# Editing a minibinder against a phosphopantetheine-binding protein

The target is a phosphopantetheine-binding protein from Streptomyces.

Target sequence: VDRARLPAPAALALTGGRPPAGRREELLCRLFAETLGTGVEQVGADDDFFALGGDSIRSIRLVGRAKRAGVRFTPADVFVHRTAAAL

Starting binder: SELAREIEEIARKLERLVERLERNGGIEDWDRDDAEDAYEQAEELLEEVEERRARVRGNPAKREYLELARIELRMMKDALKRLLERLDDDDDQ

In silico complex, binder last:
């Protein structure tokens, strides 16, 4: 087994799943984190918004924050697609 | 379509209510009236969507459209219910 992980700066960030690729995924992961009240390092591009603690009100907040950032989708889109990568 | 416009009207009301909750830490009595009105609108539209969905035959695109409308209306209705419950919980003393 390897020992490279003993200085563990943010182990939860390393377990946050796939890092975002590209500007859209980076923006959406930040919007997820802002909406959920968590660190952006804890949000991977394939992480399910609802598994991270999202709900119906937080979905509405996410939609509103995305609109102000120039990205448009609906609460139904959040339910159907769930992740920053799929959105 | 008329259904899409009615859904968007509810969505705008709900977005404003959620923004006020975020900004102010709560909503006012006038906001309760808006939330109750939006909830009733969402219930009426959901019933209409369910009726239209039951009548759809051999049209997958229309069935998908109605399913997305159903999902959005149920999510908005749930959010409105949760907002209204927060007001009731604050007064439940």
């Amino acid at each position: 087994v390897d020992r490279a992980r003993l200085p563990a700066p943010a182990a939860l960030a390393l377990t946050g799943g796939r890092p975002p690729a590209g500007r859209r995924e980076e923006l959406l992961c930040r919007l997820f984190a802002e909406t959920l009240g968590t660190g952006v390092e804890q949000v991977g591009a394939d992480d399910d918004f609802f598994a991270l603690g999202g709900d119906s009100i937080r979905s509405i907040r996410l939609v509103g924050r995305a609109k102000r950032a120039g990205v448009r989708f609906t609460p139904a889109d959040v339910f159907v697609h769930r992740t920053a990568a799929a959105l | 379509s008329e259904l899409a416009r009615e859904i968007e009207e509810i969505a705008r009301k709900l977005e404003r209510l959620v923004e006020r909750l975020e900004r102010n830490g709560g909503i006012e009595d006038w906001d309760r009236d808006d939330a109750e009105d939006a909830y009733e609108q969402a219930e009426e539209l959901l019933e209409e969507v369910e009726e239209r969905r039951a009548r759809v035959r051999g049209n997958p695109a229309k069935r998908e459209y109605l399913e997305l409308a159903r999902i959005e209306l149920r999510m908005m209705k749930d959010a409105l219910k949760r907002l209204l419950e927060r007001l009731d919980d604050d007064d439940d003393q």

All structures and binding effects here are computed predictions, and none has been tested experimentally.

## What does R to E at position 12 do?

This mutant is predicted to be harmless, and the starting design remains the baseline. Neither side chain makes steady contact with the target from this spot on binder helix 1.

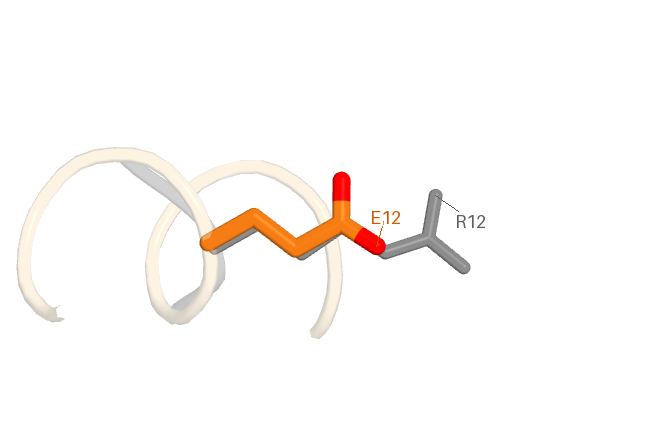
R to E at position 12, with the old side chain gray and the new orange; target residues, blue in close-ups, are too distant to appear. In every panel, a dashed line is a polar contact in that particular model; the description keeps to bonds found in a majority of the models.

## What about L to F at position 68, D to H at 78, A to Q at 79 and L to K at 83?

Together they are predicted to be very harmful, leaving no reliable binding pose. In the baseline, helix 3 residues D78, A79 and L83 cover target S56 and I57, while L68 grazes target A76 and V80. Crowding or added charge could spoil that fit.

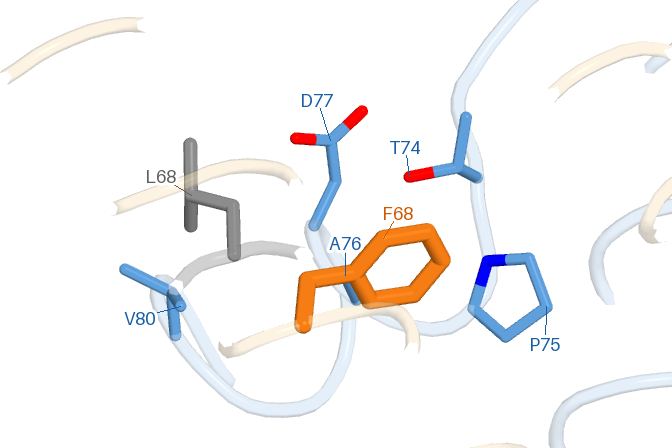
L to F at position 68, overlaid on the baseline pose near target A76 and V80.

## How do I to V at position 71 and A to S at 79 fare?

Though conservative, the pair is predicted to be very harmful. Binder I71 normally rests against target A76 and F79, and binder A79 against target S56 and I57. The mutant has no dependable placement, suggesting that at least one site is sensitive to small changes.

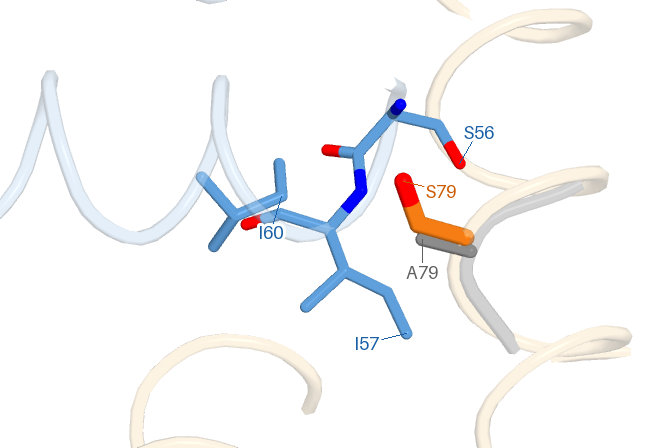
A to S at position 79, overlaid on the baseline pose by target S56, I57 and I60.

## And I to W at position 71 with A to I at 79?

This pair is also predicted to be severely harmful, with no clear pose. Both side chains stay hydrophobic but grow, so they may overfill those same sites.

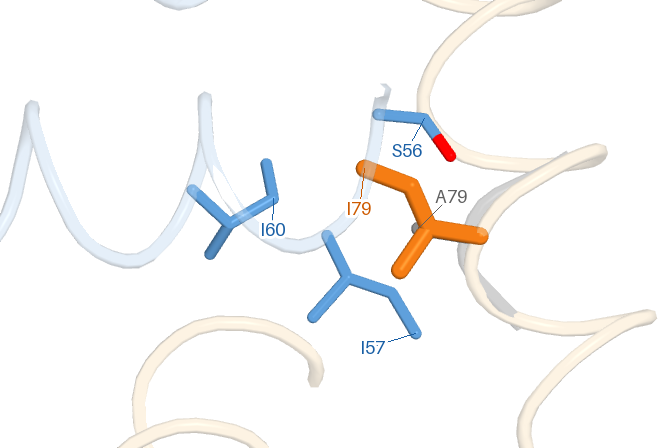
A to I at position 79, overlaid on the baseline pose by target S56, I57 and I60.

## Does D to Q at position 33 matter?

The edit is predicted to be harmless and is not kept. Neither residue engages the target from helix 2. Binder A79 loses its backbone hydrogen bond to target S56, for no evident reason.

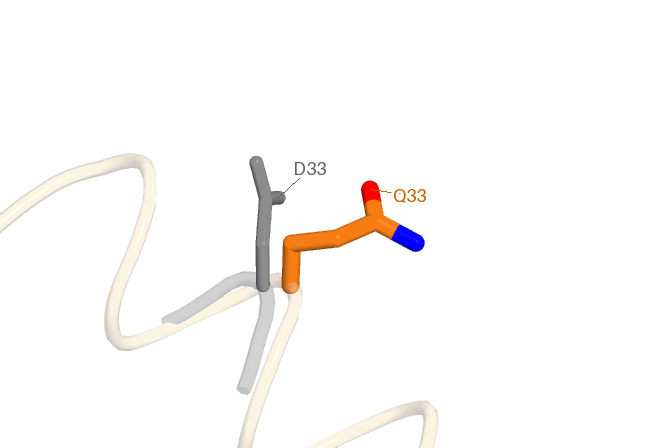
D to Q at position 33, with no target residue near enough to show.

## What follows from L to F at position 14, L to R at 68, I to Q at 71 and R to Q at 82?

The combination is predicted to be very harmful, and its pose is uncertain. It alters binder L14's contact with target I60, puts polar groups near target A76, F79 and V80, and removes the charge that pairs with target D55. Any of these could contribute.

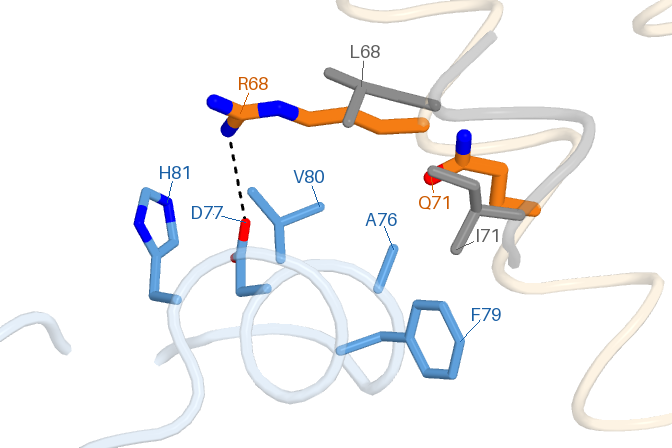
L to R at position 68 and I to Q at 71, near target A76, F79 and V80.

## What does A to L at position 11 change?

This edit is predicted to be helpful, and the mutant becomes the baseline. Alanine makes no steady contact from helix 1, whereas leucine reaches target P75, plausibly extending the hydrophobic interface. Binder E72 also gains a hydrogen bond to target T74.

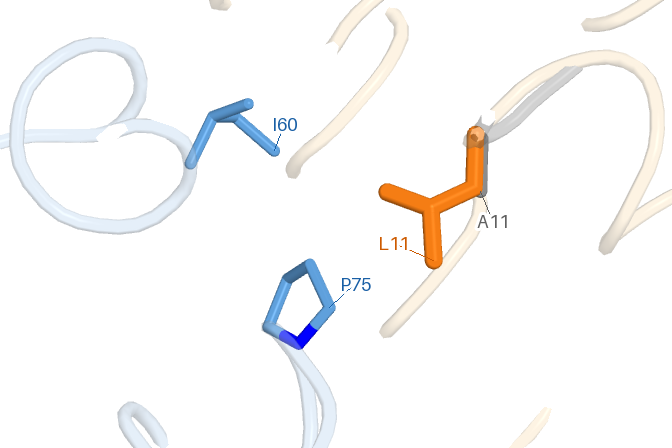
A to L at position 11, beside target I60 and P75.

## How about V to N at position 18, L to S at 21, E to A at 22 and A to Q at 79?

These are predicted to be strongly harmful, and no convincing complex emerges. In the baseline, V18 nestles against target I57, I60 and R61, L21 skims R61, and E22 pairs with target R61 and R65. Lost packing, lost charge or crowding at binder position 79 could be responsible.

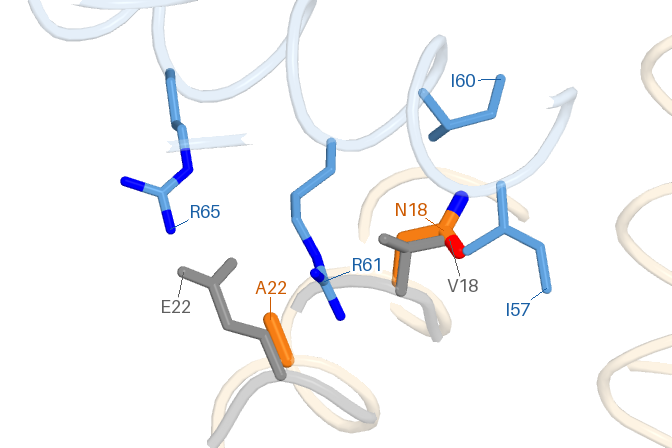
V to N at position 18 and E to A at 22, overlaid on the baseline pose near target I57, I60, R61 and R65.

## What happens with L to F at position 68 and A to R at 79?

The mutant is predicted to be very harmful and cannot be placed reliably. Arginine may not fit where alanine meets target S56 and I57, although the larger ring near target A76 and V80 could share the blame.

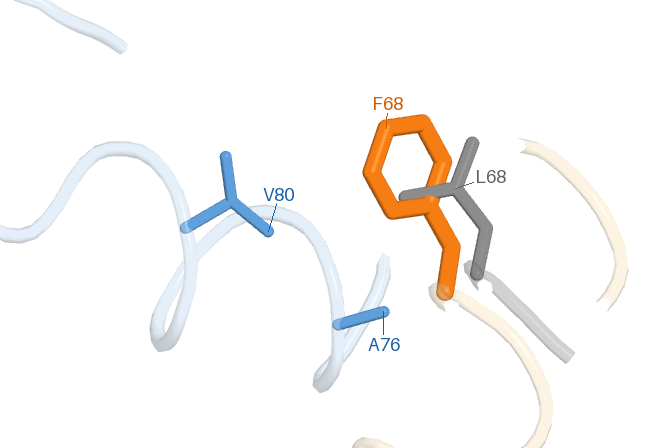
L to F at position 68, overlaid on the baseline pose beside target A76 and V80.

## What about E to D at position 15 and M to D at 75?

This pair is predicted to be severely harmful, with no settled pose. Baseline M75 lies against target F50, P75 and F79, a nonpolar patch where burying a charge is probably costly. Shortening binder E15 might also strain its salt bridge to target K67.

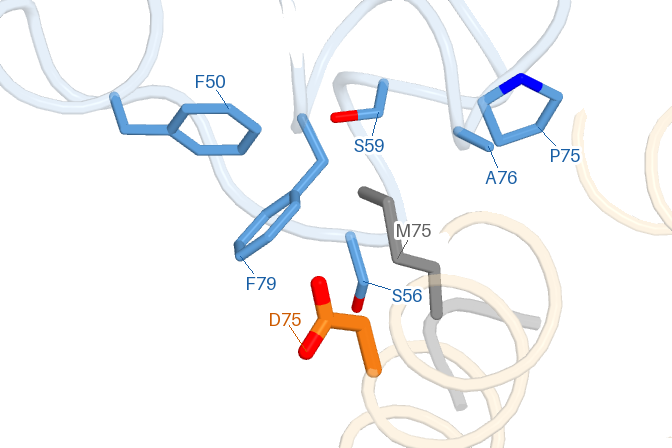
M to D at position 75, overlaid on the baseline pose among target F50, P75 and F79.

## How do E to S at position 72 and R to K at 82 fare?

They are predicted to be helpful, and both join the baseline. Binder S72 gives up the hydrogen bond to target T74 but still touches P75 and bonds to the backbone of A76. Binder K82 retains arginine's contact with target I57.

On helix 1, L11 now meets target I60, E15 meets target G64, and E19 forms a salt bridge with target R68. The binder may be seating more closely, though neither edit can be credited alone.

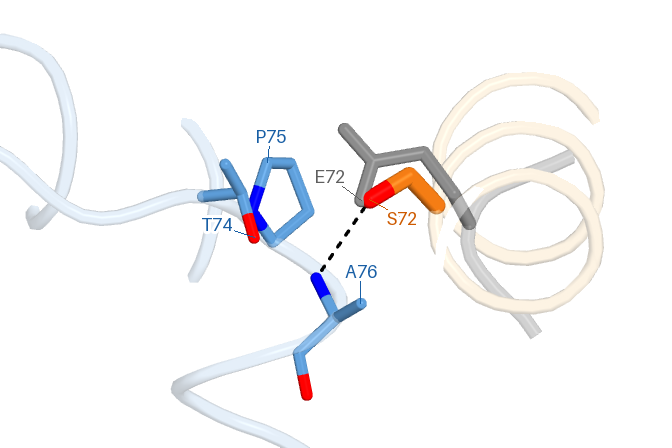
E to S at position 72, beside target T74, P75 and A76.

## What comes of L to I at position 14, E to I at 19, K to F at 82 and L to K at 83?

The set is predicted to be very harmful, leaving the pose unresolved. Isoleucine cannot replace binder E19's salt bridge to target R68, and the other edits may disturb packing around target I57 and I60.

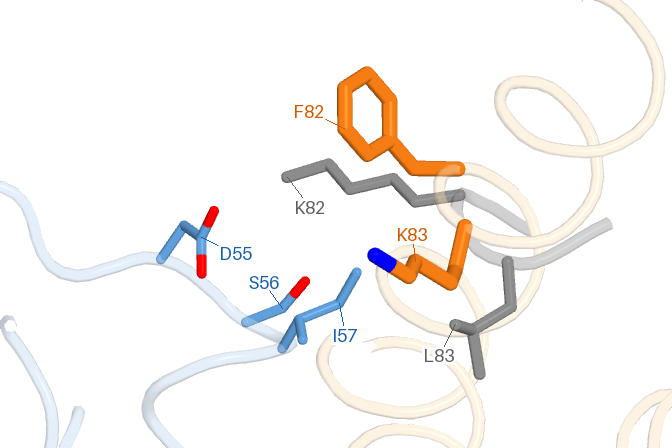
K to F at position 82 and L to K at 83, overlaid on the baseline pose near target D55, S56 and I57.

## And E to D at position 19, I to M at 71, D to H at 78 and A to S at 79?

This mutant too is predicted to be strongly harmful, without a trustworthy pose. Baseline D78 and A79 hydrogen-bond to target S56, so disruption there is plausible. The edits facing target R68 and F79 could matter as well.

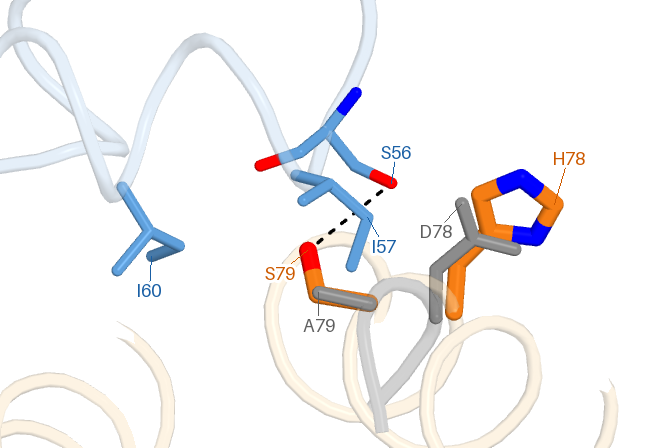
A to S at position 79 and D to H at 78, near target S56, I57 and I60.

## What do L to Q at position 14, E to I at 15, E to K at 19 and I to V at 71 do?

Collectively they are predicted to be very harmful, and the binder's placement becomes unclear. The acidic partners of target K67 and R68 disappear, and the new lysine may repel R68. Hydrophobic contact with target I60 and F79 may also suffer.

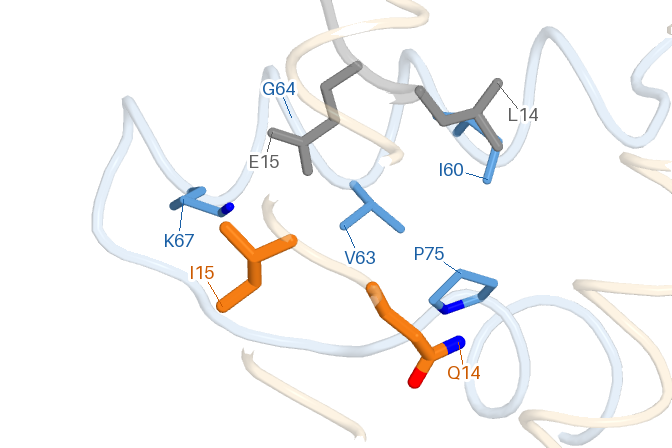
E to I at position 15 and L to Q at 14, overlaid on the baseline pose near target I60, G64 and K67.

## Do R to E at position 12 and R to K at 86 matter?

They are predicted to be harmless, and the baseline stays. Binder E12 only brushes target K67, and position 86 remains out of steady contact. A new salt bridge from binder E8 to target R72 brings no clear gain.

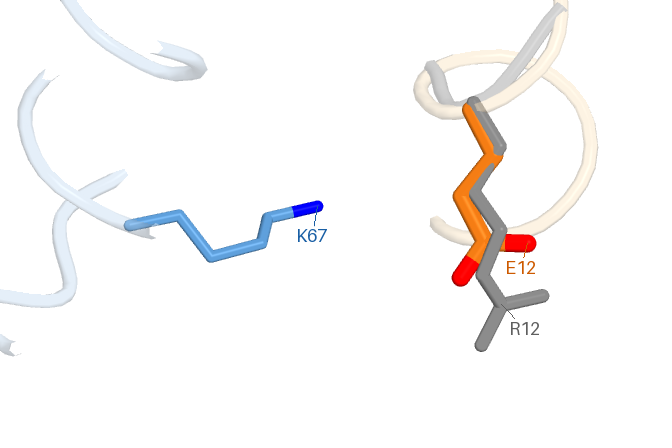
R to E at position 12, near target K67.

## What does M to V at position 75 do?

The swap is predicted to be harmless and is not carried forward. Valine loses target F50 and F79, keeps P75 and picks up S56. Full reach into the aromatic patch thus seems dispensable here.

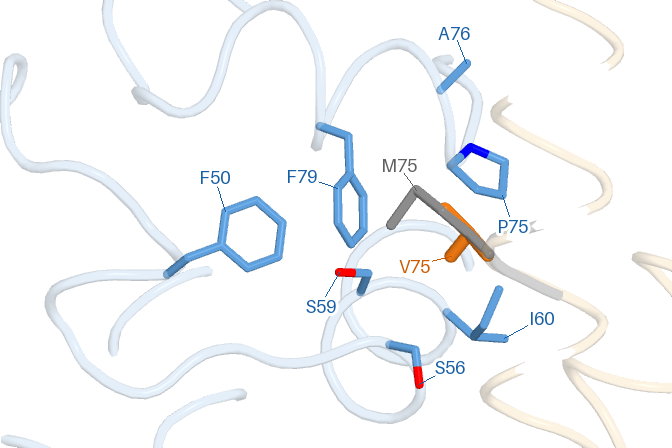
M to V at position 75, among target F50, S56, P75 and F79.

## How about R to E at position 12, E to I at 15, E to D at 22 and K to R at 81?

This combination is predicted to be helpful and becomes the baseline. Binder E12 takes over the salt bridge to target K67, while I15 stays against target G64. That division may suit the surface, since glycine leaves room for a nonpolar neighbor.

Binder D22 keeps the bridge to target R61 but loses R65, and position 81 makes no steady contact either way. Binder E8 also pairs with target R72, and binder L11 reaches target V63. No single edit can claim the gain.

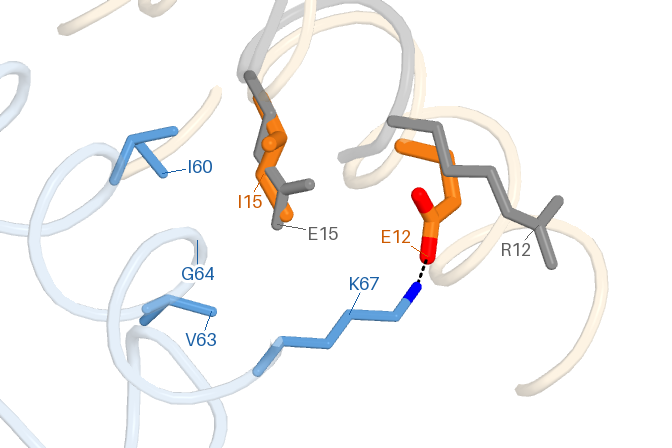
E to I at position 15 and R to E at 12, near target I60, V63, G64 and K67.

## What follows from V to I at position 18, D to N at 22, M to V at 75 and M to W at 76?

The mutant is predicted to be severely harmful, with no reliable pose. Valine at 75 is tolerated alone in the previous baseline, which shifts suspicion toward added bulk at binder positions 18 and 76, near target I60, or the lost charge facing target R61.

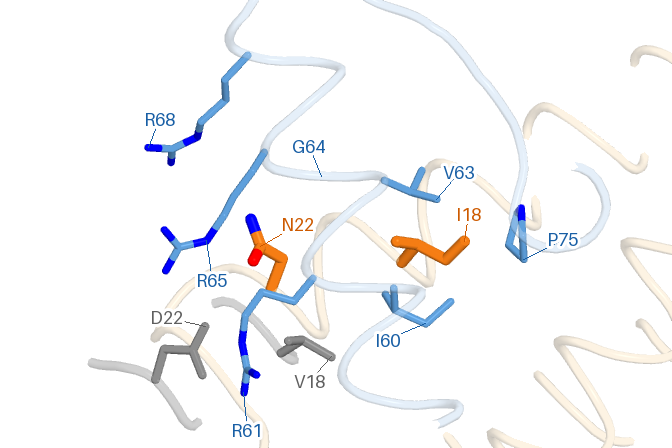
V to I at position 18 and D to N at 22, overlaid on the baseline pose near target I60, R61 and R65.

## What about I to F at position 15, D to E at 22, I to A at 71 and K to R at 82?

These edits are predicted to be very harmful. Yet binder F15 adds contact with target I60 and V63, E22 regains target R65, and R82 hydrogen-bonds to target S56. Meanwhile, binder A71 falls short of target F79, and L11 loses target V63. Those losses may matter, but the contacts do not readily explain so large a drop.

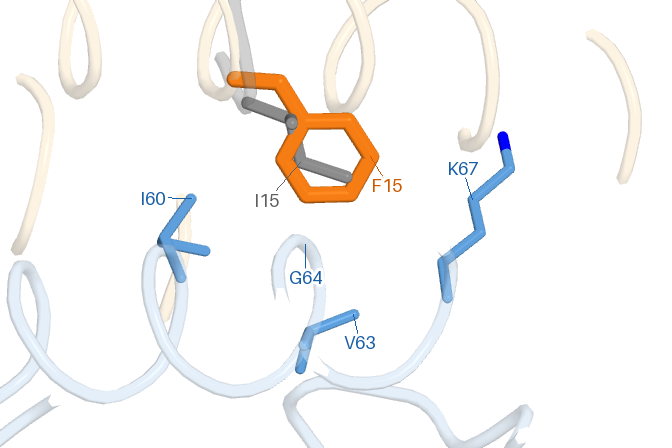
I to F at position 15, beside target I60, V63, G64 and K67.

## What the target wants

The best design carries A to L at position 11, R to E at 12, E to I at 15, E to D at 22, E to S at 72, K to R at 81 and R to K at 82. Together these are predicted to be very helpful relative to the start.

Final binder: SELAREIEEILEKLIRLVERLDRNGGIEDWDRDDAEDAYEQAEELLEEVEERRARVRGNPAKREYLELARISLRMMKDALRKLLERLDDDDDQ

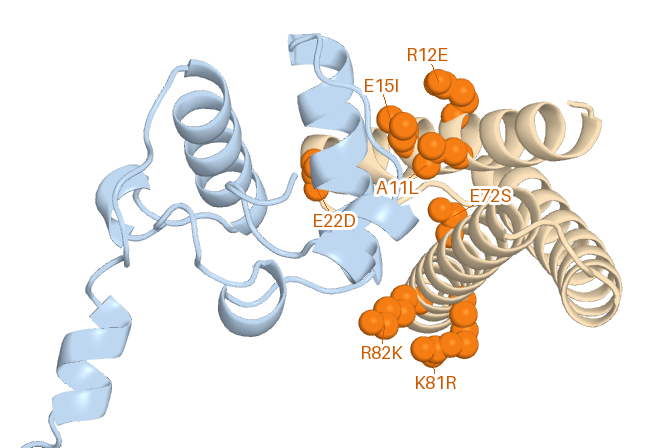
The final complex, with the target pale blue, the binder pale orange and changed side chains as orange spheres.

On binder helix 1, the predictions favor a hydrophobic strip of L11, L14, I15 and V18 over target I57, I60, V63, G64 and P75. Acidic side chains at binder positions 8, 12, 19 and 22 flank it, pairing with target R72, K67, R68 and R61.

On helix 3, they favor isoleucine at 71 against target A76 and F79, a small polar residue at 72, and nonpolar methionine or valine at 75. Binder D78 and a small A79 hold target S56, while binder K82 and L83 cover target I57.

The predictions argue against charge at binder positions 75 and 83, polar residues at 14 and 18, and replacing I71 or A79. These warnings all come from combined edits, so each position's share remains uncertain.